A leucine on one of the helices of the target, phosphoenolpyruvate--glycerone phosphotransferase from Actinomycetota, lay at the heart of the binding site, ringed by side chains from a 93-residue minibinder. All the structures and changes in binding described here came from computation, and none was measured.

Target sequence: MVGLVLVSHSSKVAEGTAELVEQMAGEVRVRSVGGDAEGGIGTDPERIQSAIEEIDSGDGVLVFMDLGSAILSAETVLEMLDADLRDRTRLVNAPFVEGAFAAGVAAAAGSDLEECLEAADQARTEPKIPDQ

Starting binder sequence: SREERLVREMQSILARLLARFYGPEAGRKIMAEVNKVASPAIDPDELTERFLGIIRRRGKEYAEELGIPEVEFRNFVKIAESALRMLVAKARQ

Folding the sequences together gives this model.
């Protein structure tokens, strides 16, 4: 099953998003990574790397990021993964909550990495308020 | 050598991080100071502390000049520290 890693400056944001995905998709492989090592606002590349390595089943990993320094941290980690894991780890360019939710539903349905990524990417263009 | 390769990797990751965070102009200026202290003869943990010292001083000045919030600067320093320590740990495997 494709794994999801949710990276945020805030542990509460990451944990809340993971809870939402778990409740809606059921059996989903998700890890929340939020805050710095002391529990404050920030990101921690070492914890992100550990989460990716732990969640990987061989089917790939999608990484979701809420804000700029979460992106910087995730990009940094990607450079440091071994080649095989790096090749099956994707940073998702989509809204944090909507993308994680869409990918979680796809992953729970048995979709592969590219299908889960496509589901998450579609959230980027879906308006919250329909423009009629 | 292995030591030279590690130092080049540390310089490379910092150059990219600094350019991403500060933009290419300020990033290059900070990196120029980092390069002055880079040496394969220095223990990698000590070299890490020297690089971070430059970032905490010069990088803070540039962050203030560019209007970057202090919390974002502090998070950047933690990211840079983690990146360097991860490279050193990988090299020691």
């Amino acid at each position: 099953m494709v794994g999801l890693v949710l990276v945020s400056h805030s542990s509460k944001v990451a944990e809340g998003t993971a809870e939402l995905v778990e409740q809606m998709a059921g059996e989903v492989r998700v890890r929340s990574v939020g805050g710095d090592a002391e529990g404050g606002i920030g990101t921690d590349p070492e914890r992100i790397q550990s989460a990716i390595e732990e969640i990987d089943s061989g089917d790939g990993v999608l990484v979701f990021m809420d804000l700029g320094s979460a992106i910087l941290s995730a990009e940094t980690v990607l450079e440091m993964l071994d080649a095989d894991l790096r090749d099956r780890t994707r940073l998702v360019n989509a809204p944090f909550v909507e993308g994680a939710f869409a990918a979680g539903v796809a992953a729970a349905a048995g979709s592969d990495l590219e299908e889960c990524l496509e589901a998450a990417d579609q959230a980027r263009t879906e308006p919250k308020i329909p423009d009629q | 050598s292995r030591e030279e390769r590690l130092v080049r990797e540390m310089q490379s990751i910092l150059a990219r991080l600094l350019a991403r965070f500060y933009g290419p102009e300020a990033g290059r200026k900070i990196m120029a100071e980092v390069n002055k202290v880079a040496s394969p003869a220095i223990d990698p943990d000590e070299l890490t502390e020297r690089f971070l010292g430059i970032i905490r001083r010069r990088g803070k000045e540039y962050a203030e000049e560019l209007g970057i919030p202090e919390v974002e600067f502090r998070n950047f320093v933690k990211i840079a520290e983690s990146a360097l320590r991860m490279l050193v740990a990988k090299a020691r495997q």

That leucine, target L72, was met by L17 and R20 from the binder's first helix and by F76 and I79 from its fourth. Farther along the fourth helix, S82, M86 and L87 covered a patch running from target P45 to M80. Binder R16, R20 and K78 formed salt bridges with target E79, E75 and D36, respectively. Each trial made one swap in the reference, meaning the best binder so far.

The first trial, R to E at position 20, left predicted affinity about the same. The glutamate still rested on target L72, but it put a negative charge beside target E75, where the arginine had made a salt bridge. Such a reversal would ordinarily be unfavorable, and the contacts did not explain why it was tolerated. The starting design remained the reference.

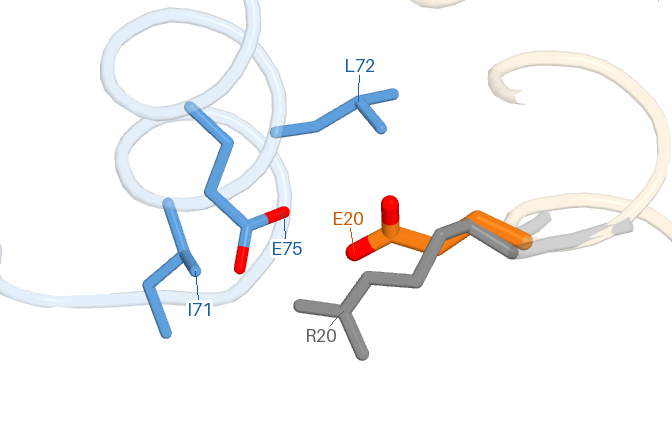
R to E at position 20, with the old side chain in gray, the new one in orange, and target I71, L72 and E75 in blue. The close-ups each come from a single predicted structure, whose polar contacts are dashed; the text counts only contacts that most of the models share.

Swapping I to F at position 79 was expected to reduce affinity. The isoleucine had nestled among target P45, S69, L72 and S73, whereas the variant could not be placed reliably. A rigid ring may have been the wrong shape for that space, and the swap was dropped.

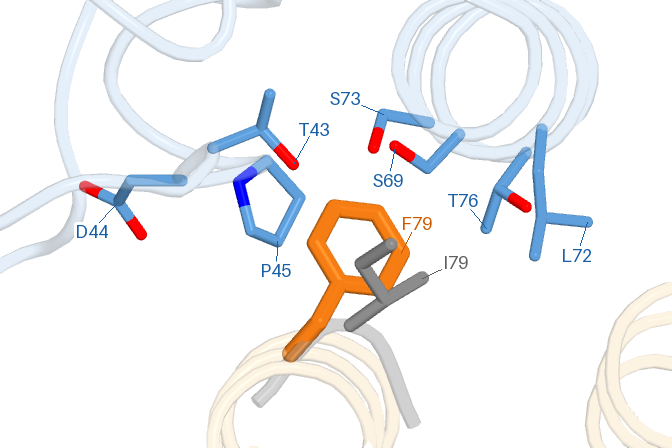
I to F at position 79, among target P45, S69, L72, S73 and T76.

M to Y at position 86 gave a better predicted binder, which became the reference. The methionine had touched target P45, E46, Q49 and M80, while the tyrosine touched only M80. Elsewhere, binder E72 gained hydrogen bonds to target H9 and S69, and binder K78, I79 and L87 lost their respective contacts with target D36, S69 and M80. The benefit may therefore have come from a resettling of the fourth helix more than from the ring itself.

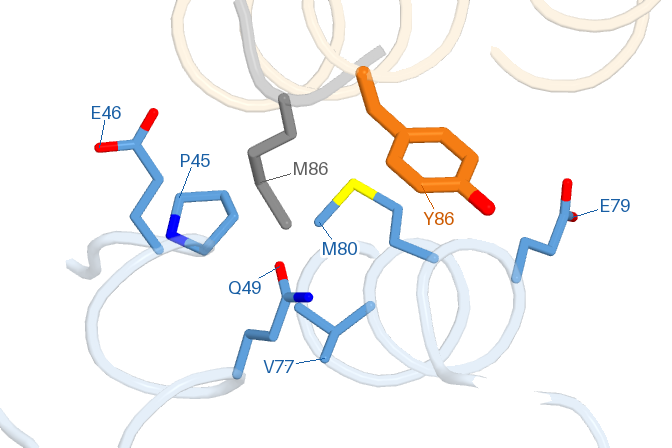
M to Y at position 86, near target P45, E46, Q49 and M80.

With I to A at position 79, predicted affinity fell sharply. In the new reference the isoleucine lay against target L72, S73 and T76, and the alanine variant had no dependable pose. A lone methyl group probably could not fill that space, so shrinking this side chain was no more helpful than enlarging it.

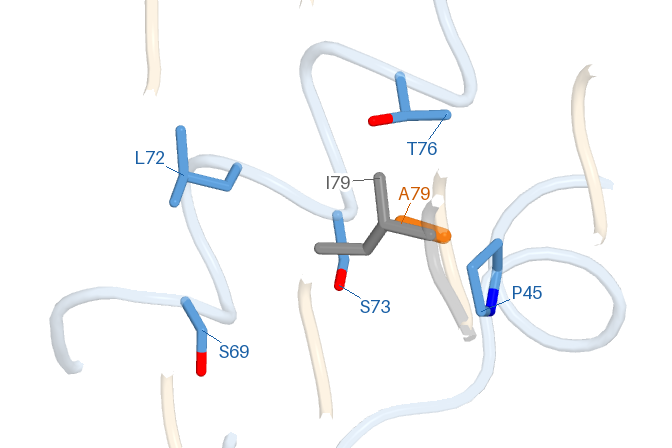
I to A at position 79, facing target L72, S73 and T76.

R to M at position 16 was predicted to destabilize the complex greatly. The arginine had reached from the first helix to pair with target E79, and without it the binder's placement became uncertain. Methionine is long and flexible but uncharged, which suggested that the salt bridge mattered.

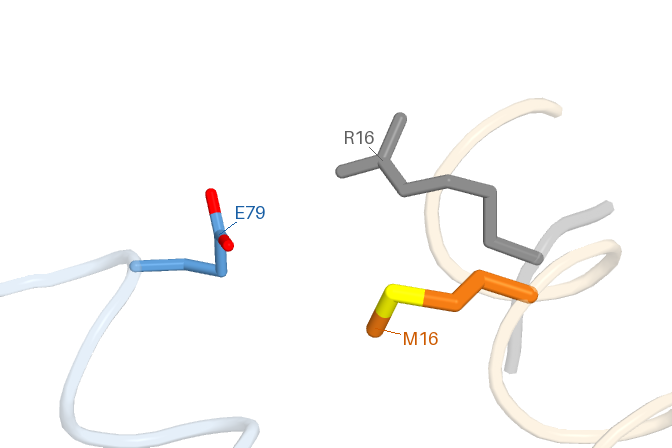
R to M at position 16, beside target E79.

The variant with R to E at position 74 was expected to be a weaker binder. This fourth-helix arginine only grazed target I41, and the glutamate made no lasting contact. Direct contacts thus explained little, although added negative charge may have been unwelcome near such an acidic target.

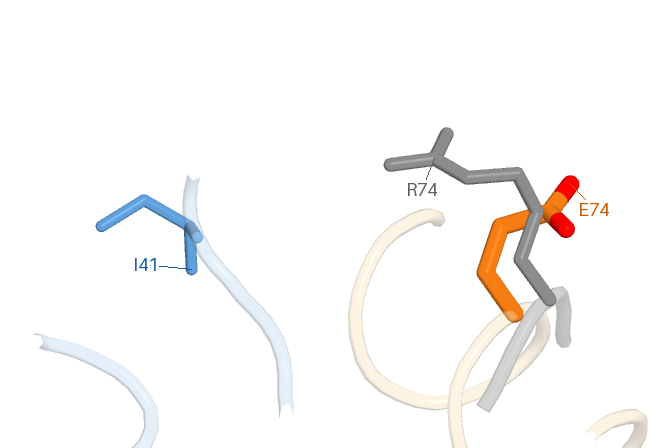
R to E at position 74, near target I41.

R to Y at position 20 produced a much poorer predicted binder. The arginine had lain across target L72 and paired with E75, but no trustworthy pose emerged with tyrosine. Loss of the salt bridge was an incomplete explanation, because glutamate had been tolerated here, albeit in the starting design.

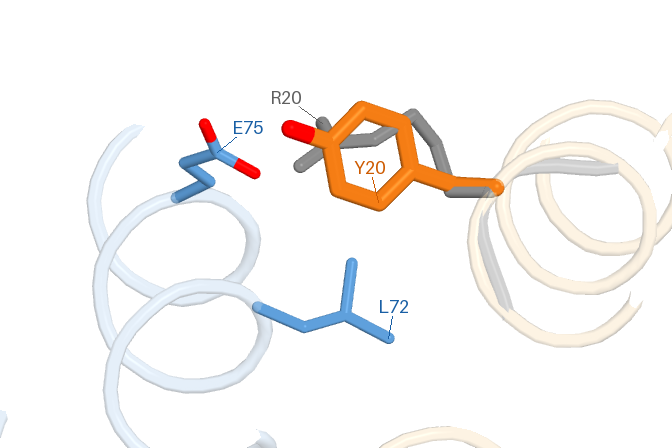
R to Y at position 20, laid onto the reference pose, with target L72 and E75.

Predicted affinity also fell steeply for R to M at position 20. Methionine might in principle have replaced the arginine's packing on target L72, though not its pairing with E75, yet this variant too lacked a reliable placement. One reading that fitted all the variants was that this position preferred a charged, well-hydrated tip. R20 stayed.

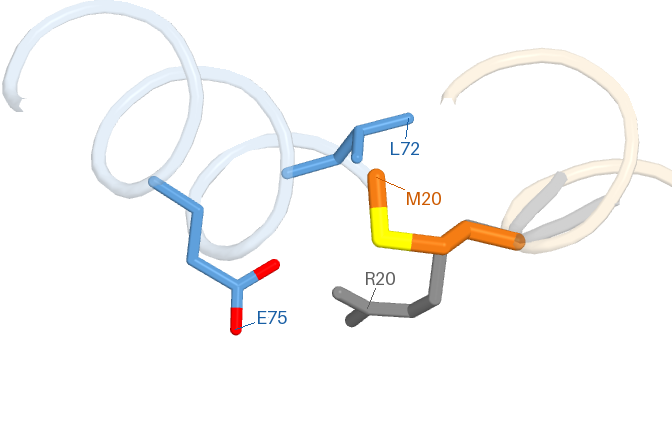
R to M at position 20, laid onto the reference pose, with target L72 and E75.

S to Y at position 82 was expected to enhance affinity greatly. From the fourth helix, the serine had reached only target P45. The tyrosine packed against target P45, E46, Q49, T76, V77 and M80 and hydrogen-bonded to Q49, while binder I13 came into contact with target M80. The ring apparently filled a space between two target helices, offering both a broad surface and a polar tip. This swap was carried forward.

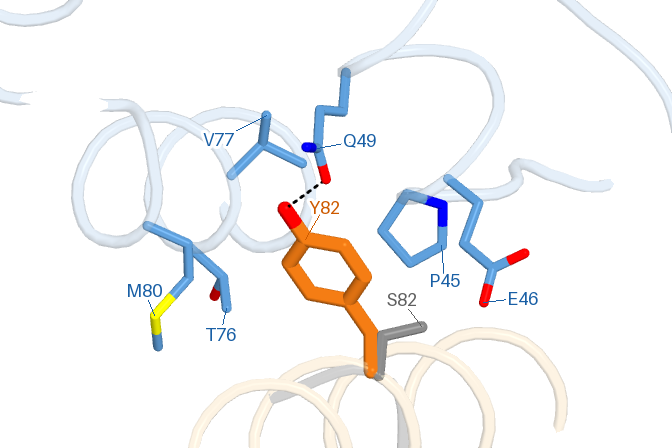
S to Y at position 82, among target P45, E46, Q49, T76, V77 and M80.

Predicted affinity rose with I to Y at position 13, in the first helix. Where the isoleucine had touched only target M80, the tyrosine also lay against T76 and E79 and formed a hydrogen bond to E79. Its longer reach and hydroxyl group seemed to suit a spot where nonpolar surface bordered a carboxylate. The reference now carried Y13, Y82 and Y86.

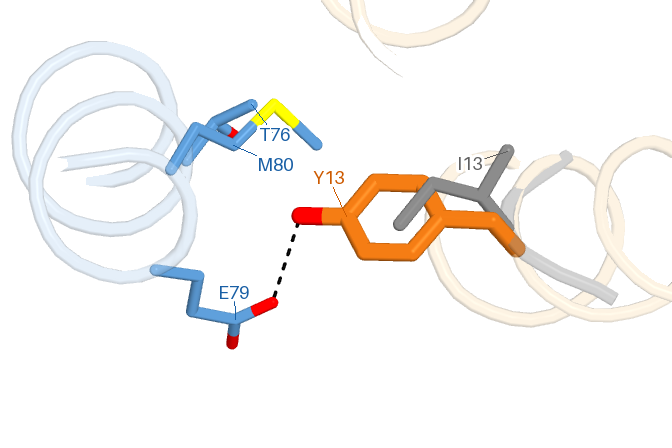
I to Y at position 13, against target T76, E79 and M80.

Y to M at position 86, a return to the original residue, was predicted to stabilize the complex and was kept. Either side chain rested on target M80, but with methionine, binder L87 and K90 also met M80, and K90 hydrogen-bonded to its backbone. Binder Y82 now occupied the surface that M86 had first covered, so a flexible neighbor may have fitted better than a second ring. The value of a swap evidently depended on the residues around it.

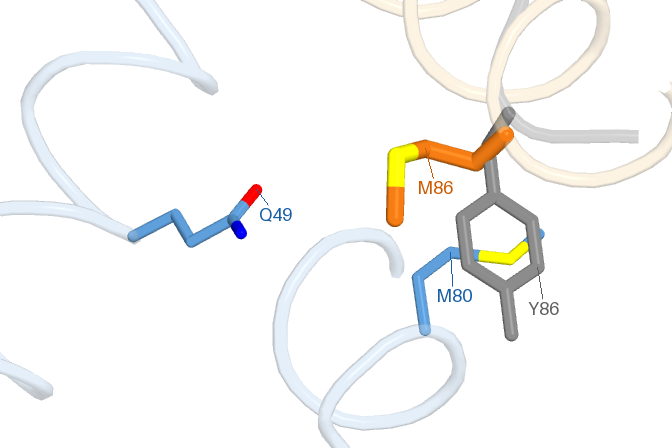
Y to M at position 86, near target Q49 and M80.

The design with L to E at position 17 was expected to be a far weaker binder. The leucine's packing on target L72 gave way to a negative charge near target E79. Binder R20 also lost touch with L72, and binder Y13 traded its contacts with E79 for a hydrogen bond to target T76. Lost hydrophobic cover and charge repulsion probably both contributed.

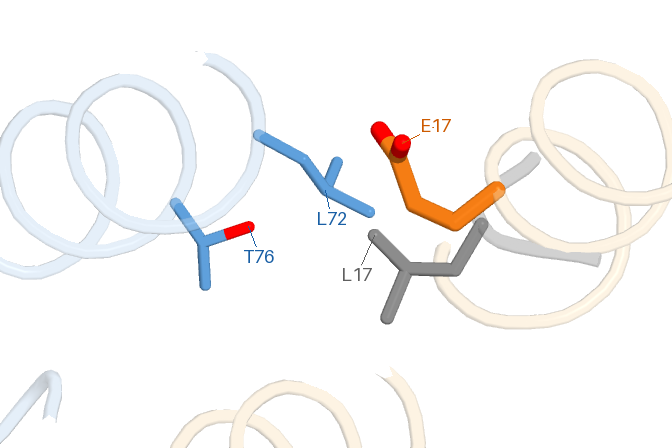
L to E at position 17, beside target L72 and T76.

A to D at position 83 was expected to reduce affinity severely. The alanine, on the fourth helix, had only brushed target T76 and M80, and the aspartate variant could not be positioned with confidence. Light contact need not mean spare room: a carboxylate here would likely have been crowded and cut off from water.

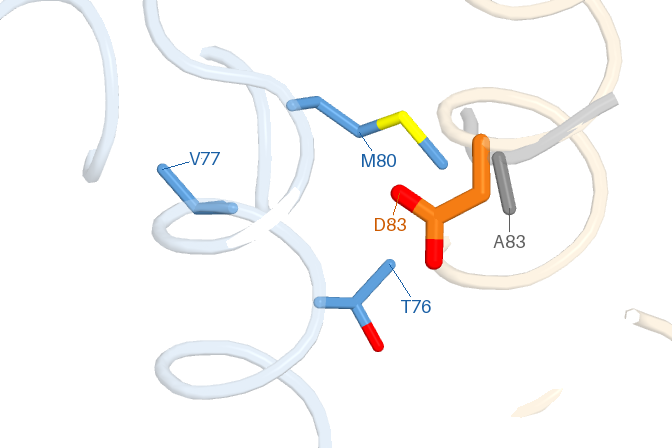
A to D at position 83, laid onto the reference pose, with target T76, V77 and M80.

F to L at position 51 made little difference to predicted affinity. This position lay in the binder's third helix, and neither residue made a steady contact with the target, consistent with the neutral result. The reference kept its phenylalanine.

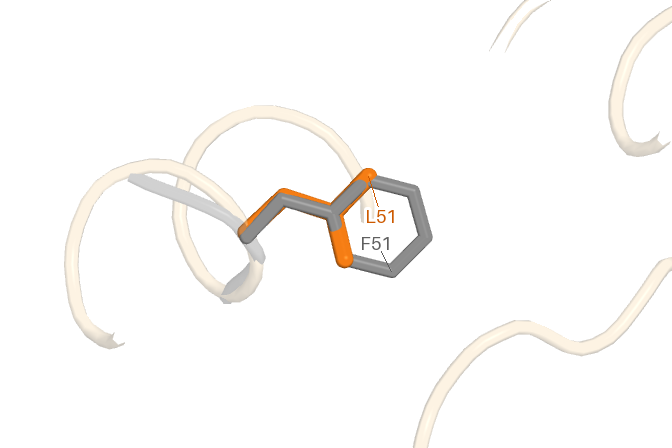
F to L at position 51, with no target residue close enough to be drawn.

After N to S at position 75, predicted affinity was essentially unchanged. The fourth-helix asparagine had touched target G42 and hydrogen-bonded to H9, S69 and the backbone of T43. Serine retained only the backbone bond, which suggested that the other contacts added little on balance, perhaps because water could satisfy the same groups. The swap was not adopted.

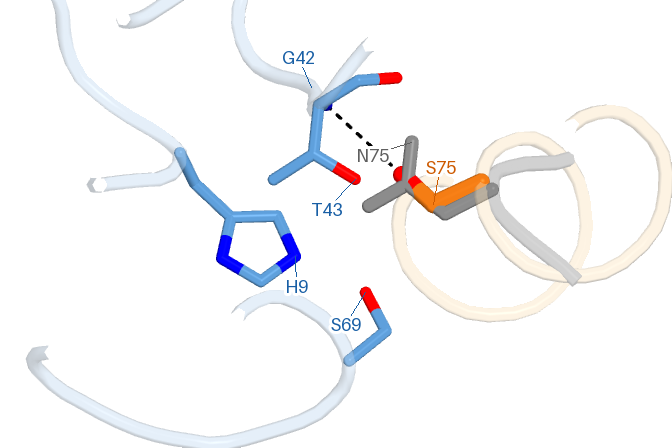
N to S at position 75, among target H9, G42, T43 and S69.

R to N at position 74 yielded a comparable predicted binder, and the reference stood. The arginine's glancing contact with target I41 vanished, as did its positive charge, at no evident cost. In hindsight, glutamate's penalty here more plausibly came from adding an acid than from removing the arginine, though the reference had changed in between.

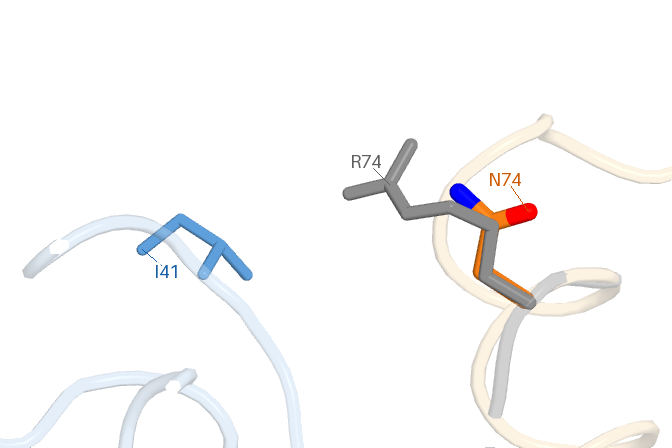
R to N at position 74, near target I41.

N to L at position 75 was predicted to destabilize the complex markedly. Leucine packed against target T43 and S69 but made none of the asparagine's hydrogen bonds, and binder E72 lost its packing on S69. Since serine had sufficed, the likely problem was a bulky nonpolar group covering polar atoms, including the backbone of target T43, without giving them a partner.

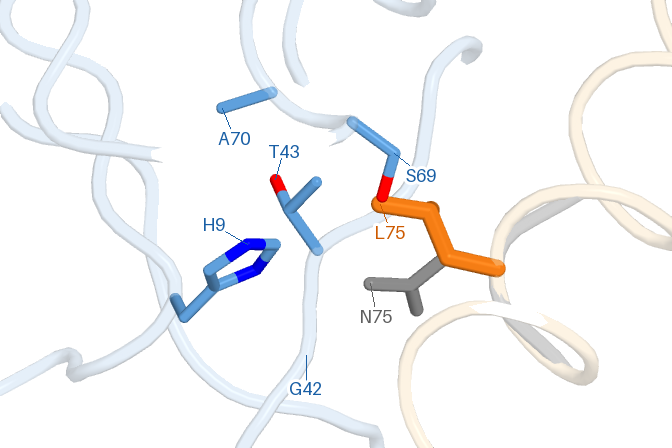
N to L at position 75, among target H9, G42, T43 and S69.

I to H at position 79 made a far poorer predicted binder. Histidine kept contact with target L72 and S73 and added a hydrogen bond to S73, but it lost T76. Binder E72 also lost its packing on target S69 and its bond to that residue's backbone, and binder N75 lost its bond to target H9. Together with the phenylalanine and alanine results, this pointed to a space suited to a medium-sized aliphatic side chain.

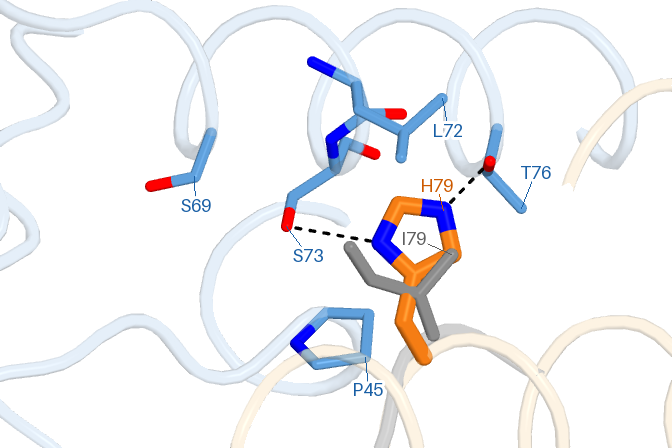
I to H at position 79, facing target S69, L72, S73 and T76.

The best design overall was the reference reached when methionine returned to position 86. It differed from the start only by I to Y at position 13 and S to Y at position 82. It was expected to be a much stronger binder than the starting design, and its interface was modelled with confidence.

Final binder sequence: SREERLVREMQSYLARLLARFYGPEAGRKIMAEVNKVASPAIDPDELTERFLGIIRRRGKEYAEELGIPEVEFRNFVKIAEYALRMLVAKARQ

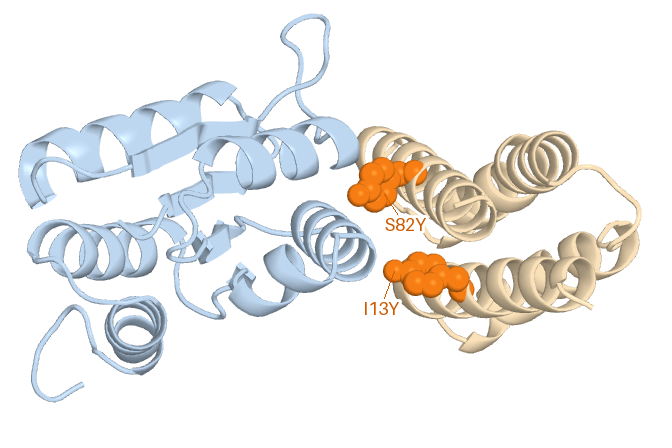
The whole final complex, with the target in pale blue, the binder in pale orange, and the changed side chains Y13 and Y82 as orange spheres.

Against this target, the predictions favored a binder whose first and fourth helices enclosed target L72 with nonpolar side chains, namely L17, F21, F76 and I79, with isoleucine preferred over every alternative tried at 79. They favored tyrosines that could both pack and hydrogen-bond, above all at binder position 82, between the target helices, and also at 13, beside target E79. With those in place, methionine was preferred at binder position 86, joining L87 and K90 around target M80.

Around that core, the predictions favored arginine at binder position 16 opposite target E79, a charged residue at 20, and a small hydrogen-bonding residue at 75, near where binder E72 met target H9 and S69. They disfavored acids at binder positions 17, 74 and 83, methionine at 16, methionine or tyrosine at 20, leucine at 75, and either a ring or a very small side chain at 79.